Nanobody substitutions against a pyridoxamine 5'-phosphate oxidase domain

An arginine on a target strand, paired with a binder glutamate, marked a site that also held a phenylalanine and several valines. The target was a putative pyridoxamine 5'-phosphate oxidase domain-containing protein from Actinomycetota, possibly just one domain of it. All structures and binding effects here were predicted, not measured, and could be mistaken.

Target sequence: MGIAPLSIPVEPHDIGQQLHDRPFSYLITVCDGRSHVVALVPEVDGAVLRFVSTGKTSRRDVEANPFVTVVWPPSETSEYSLIADGRATVNGEGLSIVVGRAVLHRPA

Starting nanobody: QVQLVESGGGLAKPGGSLRLSCVATGTTFGENILGWYRQAPGKDRELVAEIFPPGTTVYADSVKGRFTISRDDAKNAVYLQMSDLKSEDTAVYYCNIFIMYYDGGRLSGDDYWGQGTRVTVSS

Computed backbone of the complex, before any changes:
């Protein structure tokens, strides 16, 4: 039966191709089992995401736990969110993230 | 087996320059994150510089404008050009590669380190 796939892999270097109709993302960082979520717009260069500025909590979380997730919500033209998992480094007042995996994911 | 060998450390005067080199065997640099860290006596190890493929760089604030990280994939080498050296740059410098992998569907990774090369900046 041809139900639309729940998840569709996206090559990390191709993330930018998915973003023309997604105006913002949620950046998710975690420290000591507690998540912190902020809405921000990253710059994208291949598989690298750059948040030029973040709050101090996001940077502190990354210093303790560098694994992060970035989610772009569904758009007017797609029921799929774009979800990227990556490893972050604090870079100035923000973060640089190398994406290890990305998927388009829809509600089950 | 991944091995990293640093070279280029030594004694320098304030205002001087050194170039650190790190050569890897047992892996290629490819899509991995390469970096230089340092540890001064009595202090925690700190990031100095990282280079992400295809060439994005990150620097600690204390070294911006003075140090440059670069890579040469053909030689499997990463470099740190250190200029305008200051006494506070005195430390053991470590080459690093971070290799990402998936374990049970979860993104993870391992750091690999060289044995370090000592840099001393003194009058």
């Amino acid at each position: 039966m041809g139900i639309a796939p729940l998840s569709i892999p996206v090559e990390p270097h191709d993330i930018g191709q998915q973003l023309h109709d997604r105006p913002f993302s949620y950046l998710i960082t975690v420290c000591d089992g507690r998540s912190h979520v902020v809405a921000l717009v990253p710059e994208v260069d291949g598989a690298v995401l750059r948040f030029v500025s973040t709050g101090k909590t996001s940077r502190r979380d990354v210093e303790a736990n560098p694994f992060v997730t970035v989610v772009w919500p569904p758009s007017e033209t797609s029921e799929y969110s774009l979800i990227a998992d990556g490893r972050a480094t604090v870079n100035g007042e923000g973060l640089s993230i190398v994406v290890g995996r990305a998927v388009l994911h829809r509600p089950a | 087996q991944v091995q990293l060998v640093e070279s280029g450390g030594g004694l320098a005067k304030p205002g001087g320059s050194l170039r650190l080199s790190c050569v890897a065997t047992g892996t290629t640099f490819g899509e991995n994150i390469l970096g230089w860290y340092r540890q001064a006596p009595g202090k925690d190890r700190e990031l100095v510089a990282e280079i992400f493929p295809p060439g994005t760089t990150v620097y600690a604030d204390s070294v911006k404008g003075r140090f440059t990280i670069s890579r040469d994939d053909a030689k499997n080498a990463v470099y740190l050009q250190m200029s305008d050296l200051k006494s506070e740059d005195t430390a053991v410098y470590y080459c690093n590669i971070f290799i990402m992998y998936y374990d049970g569907g979860r993104l993870s990774g391992d750091d690999y380190w060289g044995q370090g090369t000592r840099v001393t900046v003194s009058s």

Numbering ran sequentially along each chain, not by an antibody scheme. The arginine was target Arg87 and its partner was Glu50 in the nanobody's CDR2. From CDR3, Phe98 lay against target Phe67 and Arg87, and Met100 against target Gly100. Each candidate carried substitutions in the nanobody and was compared with the parent, the best design up to that point.

The first candidate was Gly109→Leu in CDR3, where the glycine only grazed target Phe67. With Gly109→Leu, the binder appeared in the prediction to bind much less tightly. No reliable pose emerged. The loop may have needed glycine's backbone freedom, or lacked room for a side chain.

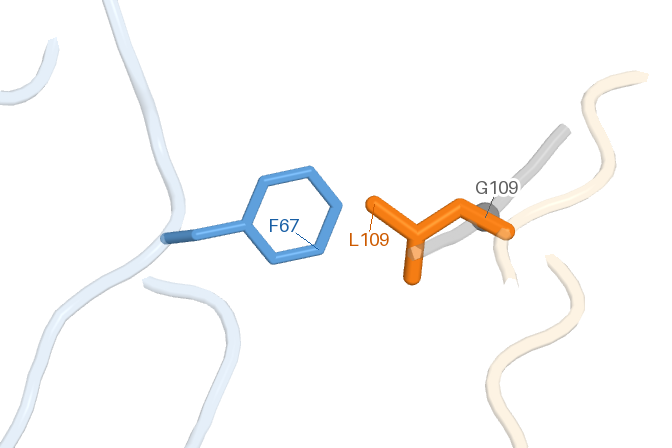
Gly109→Leu beside target Phe67, with the old side chain in gray, the new one in orange and target residues in blue. Only one of the repeated predictions is pictured each time, with dashes for its possible hydrogen bonds; only those that persist from model to model count as bonds in the text.

Phe52→Ile/Leu107→Gln altered CDR2 and CDR3 together. Phe52 had rested on target Val48, Ser96 and Val98, and Leu107 on target Phe67, Asp85 and Gly86. The pair was predicted to be a large setback. The complex could not be modelled with confidence. Losing the ring or making the leucine site polar could each have spoiled the packing.

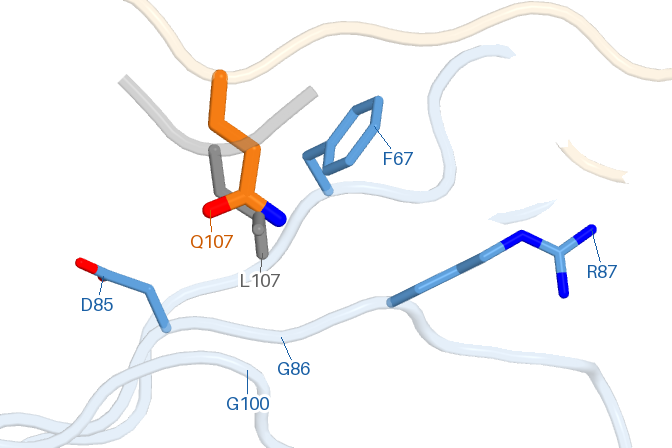
Leu107→Gln with target Phe67, Asp85, Gly86 and Arg87.

Gly105→Ala added a methyl group to a CDR3 residue with no consistent target contact. In the predicted standing, this candidate underperformed the parent. Its placement was uncertain, and contacts offered no explanation, though the glycine may have helped the loop turn.

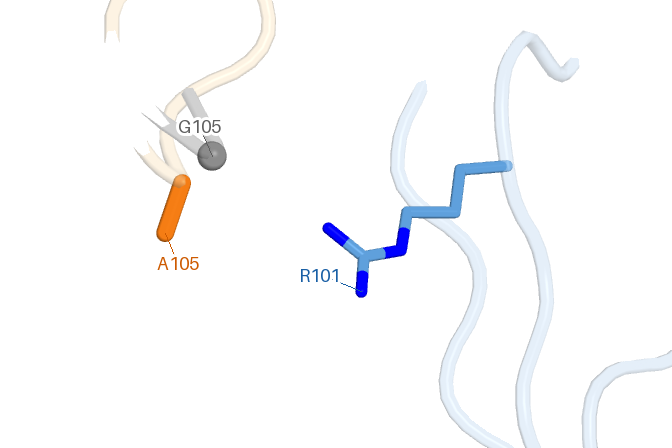
Gly105→Ala with target Arg101.

Leu107→Glu put a charge where the leucine had met target Phe67, Asp85 and Gly86. As for binding, the computed result was a much looser hold. No dependable pose was found. A carboxylate probably made a poor partner for both the aromatic ring and the negatively charged Asp85.

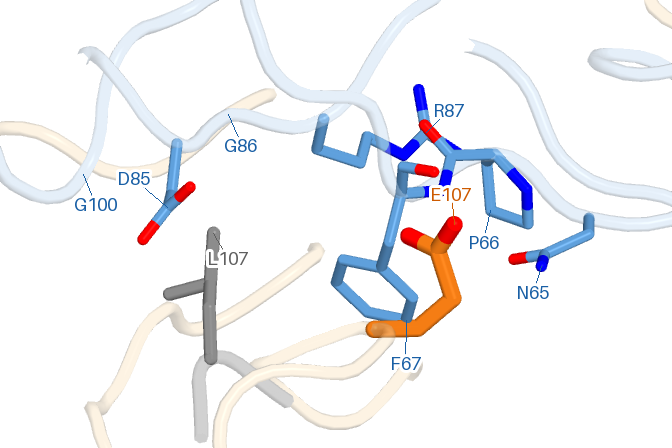
Leu107→Glu with target Phe67, Asp85, Gly86 and Arg87.

Next came Thr56→Asn/Gly109→Pro. Thr56 in CDR2 had brushed target Val48, and Gly109 had brushed target Phe67. This variant was expected to show far weaker binding than the parent. It had no well-defined pose. Proline's rigidity may have distorted CDR3, although the asparagine's share could not be separated.

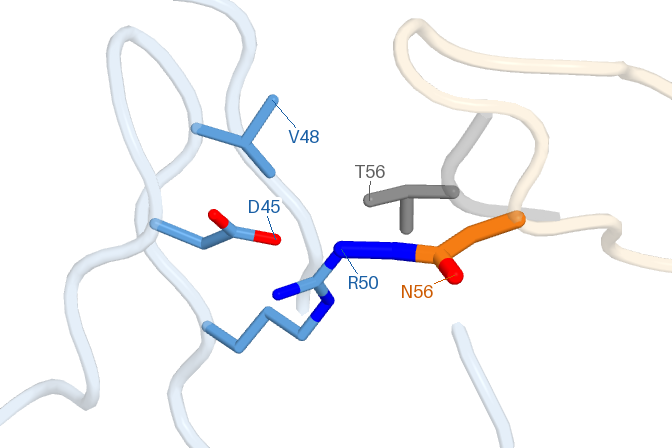
Thr56→Asn with target Asp45, Val48 and Arg50.

Glu31→Tyr/Ser108→Tyr placed rings at the margins, where Glu31 in CDR1 had lightly touched target His13 and Ser108 in CDR3 had lightly touched target Phe67. With both tyrosines, the modelled binder appeared to bind far less tightly. The prediction settled on no clear arrangement. Either ring may have been too bulky for its position.

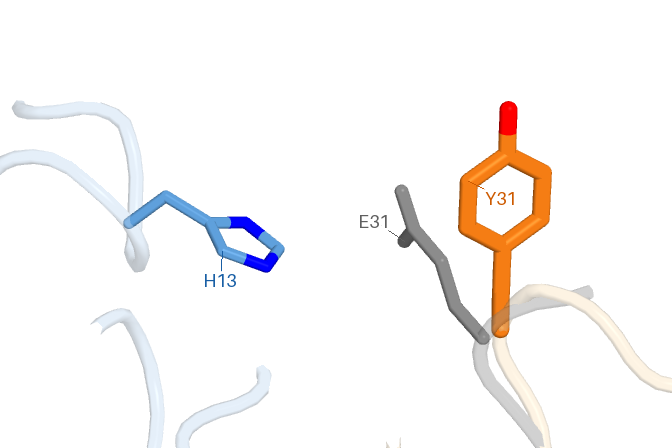
Glu31→Tyr with target His13.

Phe52→His/Val58→Gln made two CDR2 residues more polar. Phe52 had covered target Val48, Ser96 and Val98, while Val58 lay against target Asn91. By prediction, the combination was likely a setback. No trustworthy pose resulted. Polar groups may have suited the nearby target valines poorly, but neither substitution was tested alone.

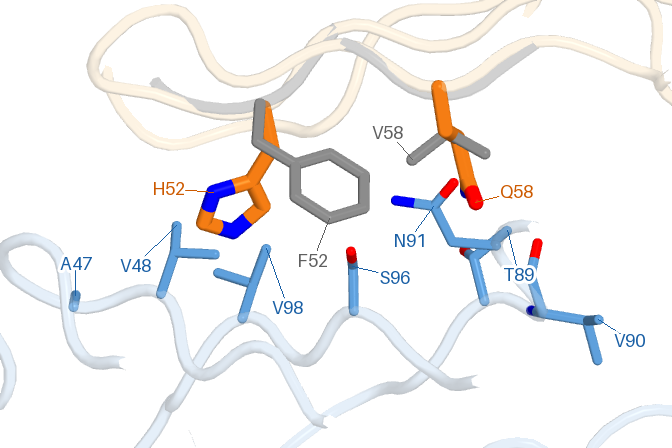
Phe52→His/Val58→Gln with target Val48, Asn91, Ser96 and Val98.

Val58→Ile added one carbon to the side chain that lay against target Asn91. Set against the parent, this candidate was predicted to outperform it by a wide margin. Ile58 now packed against target Val48 and Ser96. In the nanobody framework, Tyr37 gained contact with target Thr89, and Leu47 with target Thr89 and Asn91. The longer hydrocarbon probably filled space beside Val48 and let the binder settle more fully on the strands. This candidate became the parent.

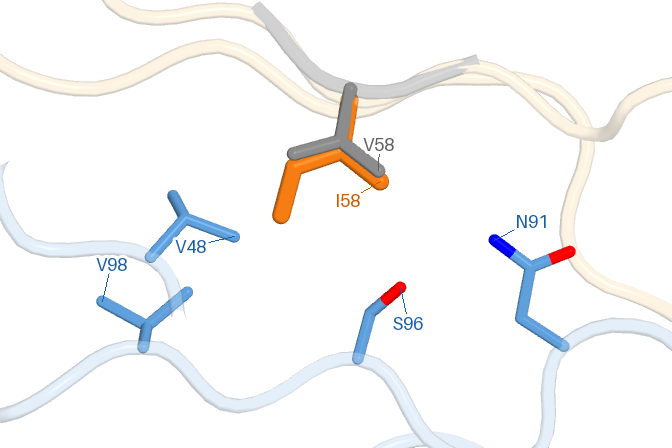
Val58→Ile with target Val48, Asn91, Ser96 and Val98.

Phe52→Asn replaced a ring that, in the new parent, lay over target Ala47, Val48 and Val98. The predicted effect was much looser binding. The variant could not be placed reliably. A short, polar amide presumably left this nonpolar patch poorly covered.

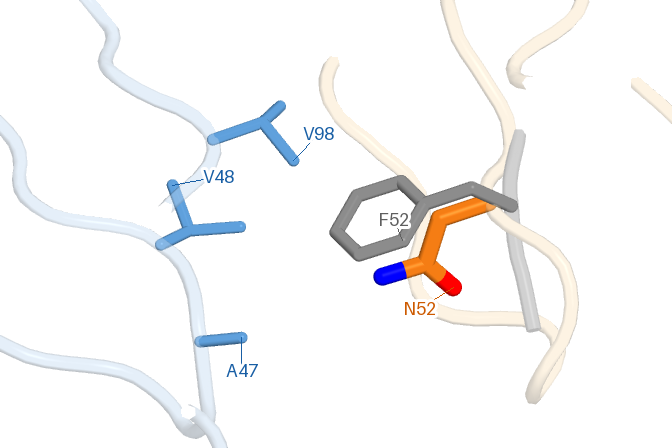
Phe52→Asn with target Ala47, Val48 and Val98.

Ser108→Gly removed a small side chain at the edge of target Phe67. The variant was expected to bind on par with the parent and was not kept. Gly108 still grazed Phe67, while the nanobody's Met100 lost contact with target Gly100. Apparently neither that contact nor the serine hydroxyl contributed much.

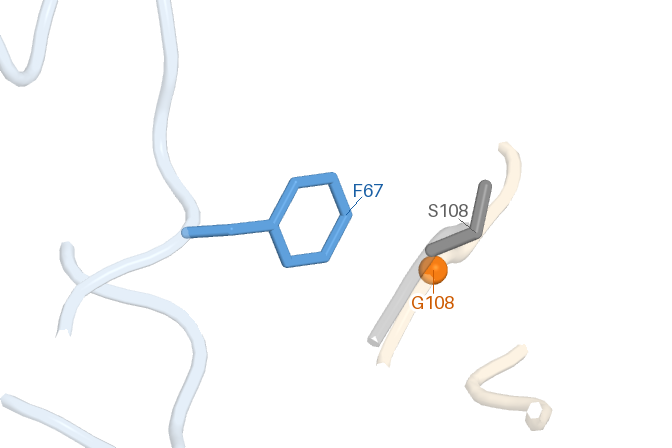
Ser108→Gly beside target Phe67.

Ile33→Leu moved the branch point of a CDR1 side chain that rested on target Val98. With leucine there, the binder appeared in the model to bind less tightly. Leu33 kept Val98 and also reached target Arg87, and the nanobody's Asp111 gained a salt bridge to that arginine. These added contacts did not explain the decline. Isoleucine's shape may simply have fitted better.

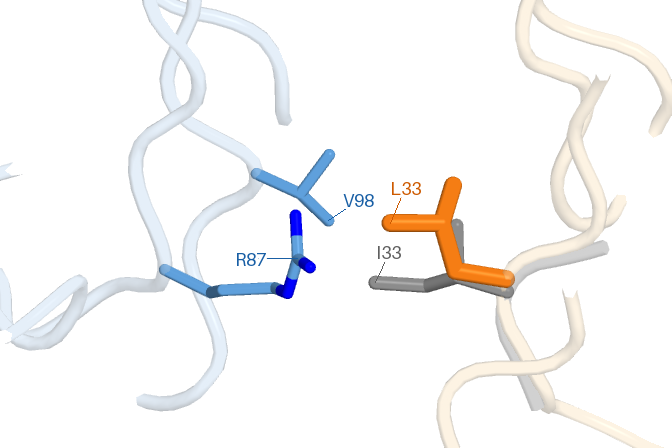
Ile33→Leu with target Arg87 and Val98.

Tyr102→His shortened a CDR3 residue that lay along target Arg101 and hydrogen-bonded to its backbone. The substitution was computed to be a major setback. His102 still lay against Arg101, but the hydrogen bond was gone. Nanobody Leu107 picked up target Gly100, while the framework contacts of Tyr37 with target Thr89 and Leu47 with target Asn91 were lost. Tyrosine's reach and hydrogen bond probably helped seat the whole binder.

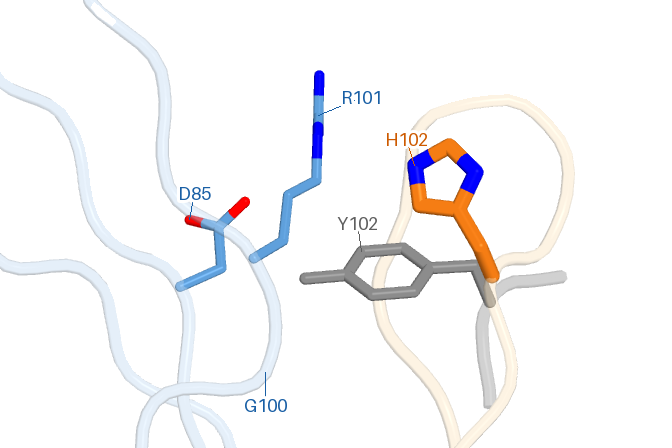
Tyr102→His with target Asp85, Gly100 and Arg101.

Ile33→Val took one carbon from the side chain resting on target Val98. This candidate fell short of the parent in predicted binding. Val33 made only glancing contact with Val98. Taken with the leucine result, this suggested that the position needed both isoleucine's length and its branching.

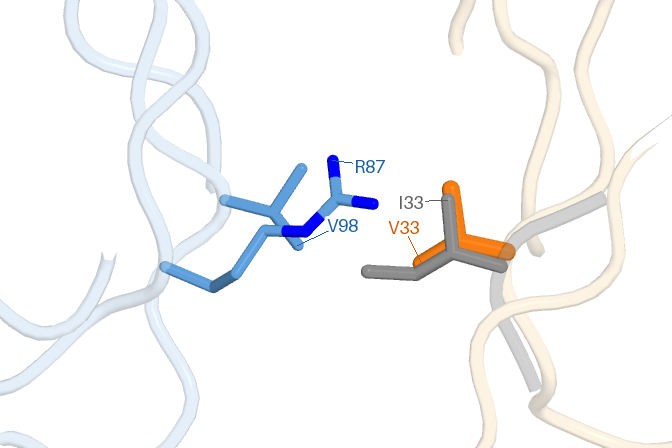
Ile33→Val with target Arg87 and Val98.

Gly109→Trp put the largest side chain where glycine had skimmed target Phe67. Here the prediction was for far looser binding than the parent's. No convincing pose was obtained. As with leucine and proline, the likely trouble was crowding or lost flexibility in CDR3.

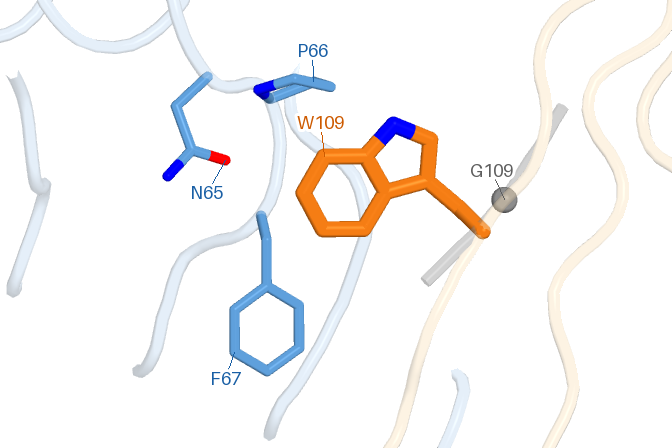
Gly109→Trp with target Asn65, Pro66 and Phe67.

Tyr102→Arg/Ser108→His changed the residue hydrogen-bonded to the backbone of target Arg101 along with the serine near target Phe67. The variant was expected to show much weaker binding. Its pose was unresolved. Arginine gave up the tyrosine ring and would have set a positive charge beside Arg101, though the histidine may also have contributed.

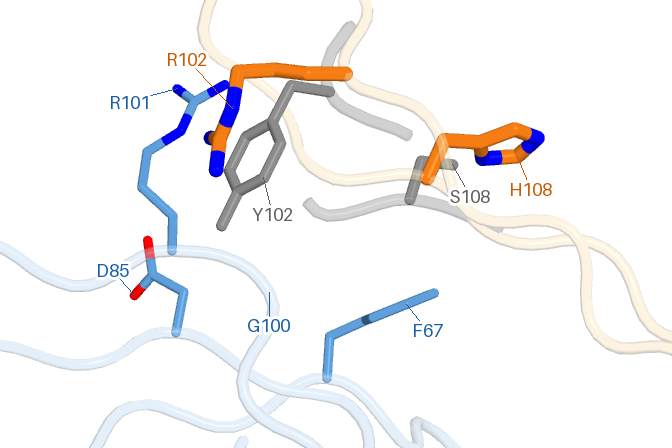
Tyr102→Arg/Ser108→His with target Phe67, Asp85, Gly100 and Arg101.

Leu107→Val/Ser108→Arg altered neighbors in CDR3. The leucine had spanned target Phe67, Asp85 and Gly86, and the serine had just reached Phe67. With this pair, the binder was modelled as binding much less tightly. No firm placement emerged. Valine may have been too short, arginine too large, or both.

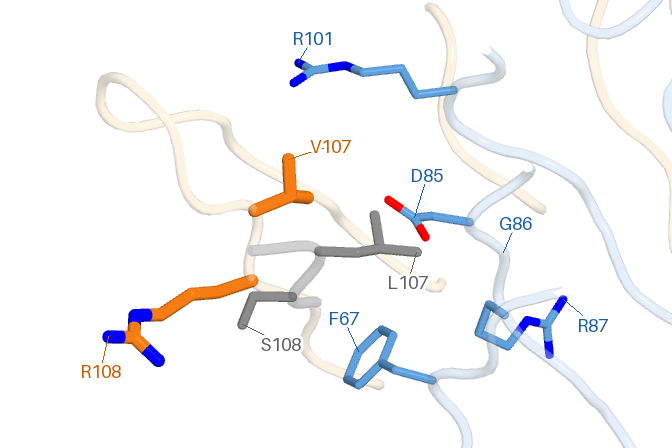
Leu107→Val/Ser108→Arg with target Phe67, Asp85, Gly86 and Arg87.

Thr28→Ile/Asp111→Glu changed a CDR1 residue and a CDR3 residue, neither in regular contact with the target. The pair was predicted to be an improvement. Neither new side chain made a lasting contact either. Nanobody Tyr37 went from packing against target Thr89 to hydrogen-bonding with it, Phe98 gained target Pro66, and Met100 lost target Gly100. The benefit was presumably indirect, perhaps through loop shape, and could not be assigned to either substitution. This candidate became the parent, retaining Ile58.

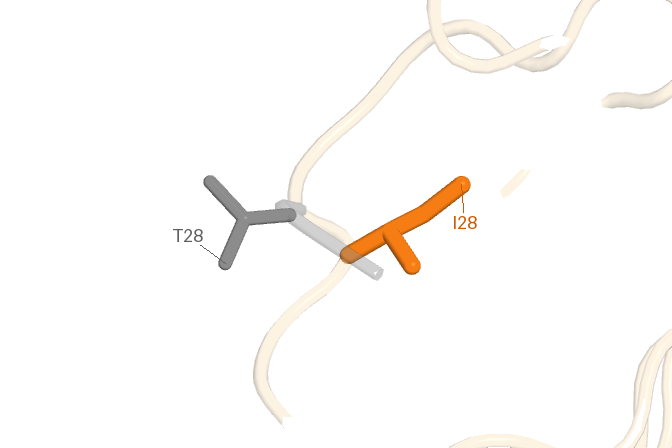
Thr28→Ile, with no target residue close enough to be drawn.

Tyr59→Lys replaced a CDR2 residue that made only slight contact with target Asn91. In predicted standing, the candidate roughly matched the parent and was not carried forward. Lys59 grazed target Arg50 and Asn91. The position was probably too peripheral for the lost ring or the added charge to matter.

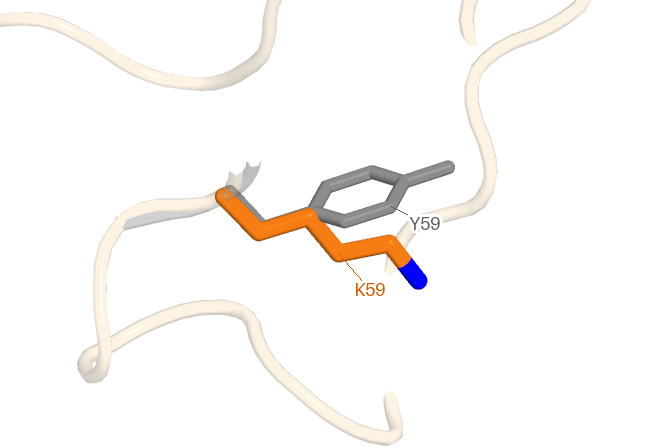
Tyr59→Lys, with no target residue close enough to be drawn.

Phe52→Met exchanged the ring lying on target Val48 and Val98 for a flexible, nonpolar chain. Binding was computed to be about the same, so the parent stayed. Met52 packed against the same valines. Set beside the asparagine result, this suggested that the patch needed a large hydrophobic side chain, though not necessarily an aromatic one.

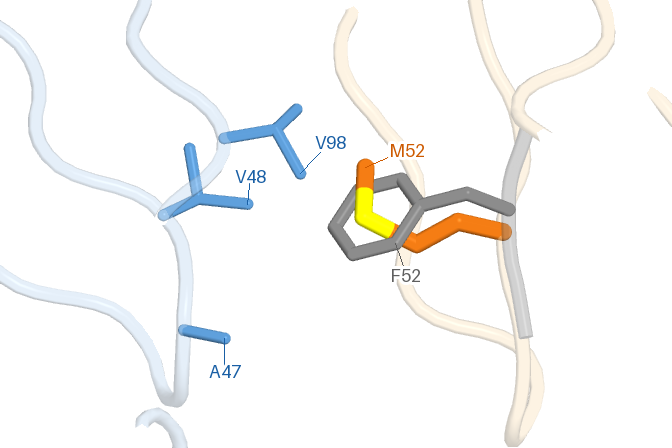
Phe52→Met with target Ala47, Val48 and Val98.

The best design overall was Thr28→Ile/Val58→Ile/Asp111→Glu, with a confidently modelled interface and far better predicted binding than the starting nanobody.

Final nanobody: QVQLVESGGGLAKPGGSLRLSCVATGTIFGENILGWYRQAPGKDRELVAEIFPPGTTIYADSVKGRFTISRDDAKNAVYLQMSDLKSEDTAVYYCNIFIMYYDGGRLSGDEYWGQGTRVTVSS

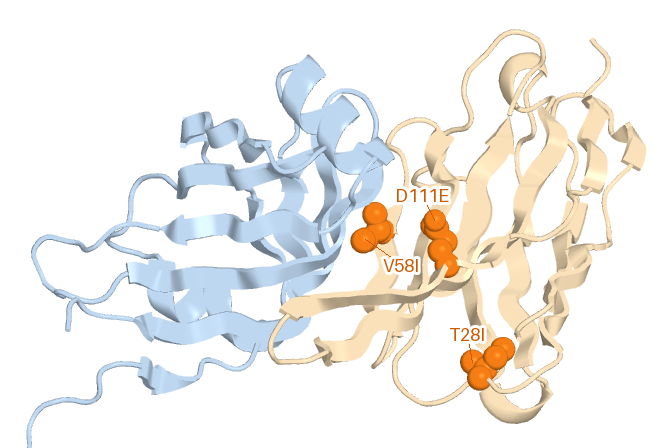
The whole final complex, with the target in pale blue, the binder in pale orange and the side chains that differ from the start as orange spheres.

The predictions favored well-fitted nonpolar side chains over target Val48 and Val98. That meant isoleucine at binder position 58, the largest gain, phenylalanine or methionine at 52, and isoleucine rather than leucine or valine at 33. In CDR3 they favored Tyr102, hydrogen-bonded to the backbone of target Arg101, and Leu107 against target Phe67, Asp85 and Gly86. Ile28 and Glu111 were favored as a pair, without lasting contacts of their own.

Other contacts in the final model were never tested by substitution. Binder Glu50 formed a salt bridge with target Arg87, and Phe98 lay against target Pro66, Phe67 and Arg87. In the framework, Tyr37 hydrogen-bonded to target Thr89, Leu47 covered target Thr89 and Asn91, and Asp61 paired with target Arg50, although the like-charged Lys64 also sat close to that arginine.

The predictions argued against a small polar residue at binder position 52, a negative charge at 107, and replacing Tyr102, Gly105 or Gly109. Position 108 tolerated glycine, while larger residues there fared badly, though always alongside another substitution. Overall, the modelled target favored close hydrophobic packing on its strands and a CDR3 that kept its tyrosine, leucine and glycines.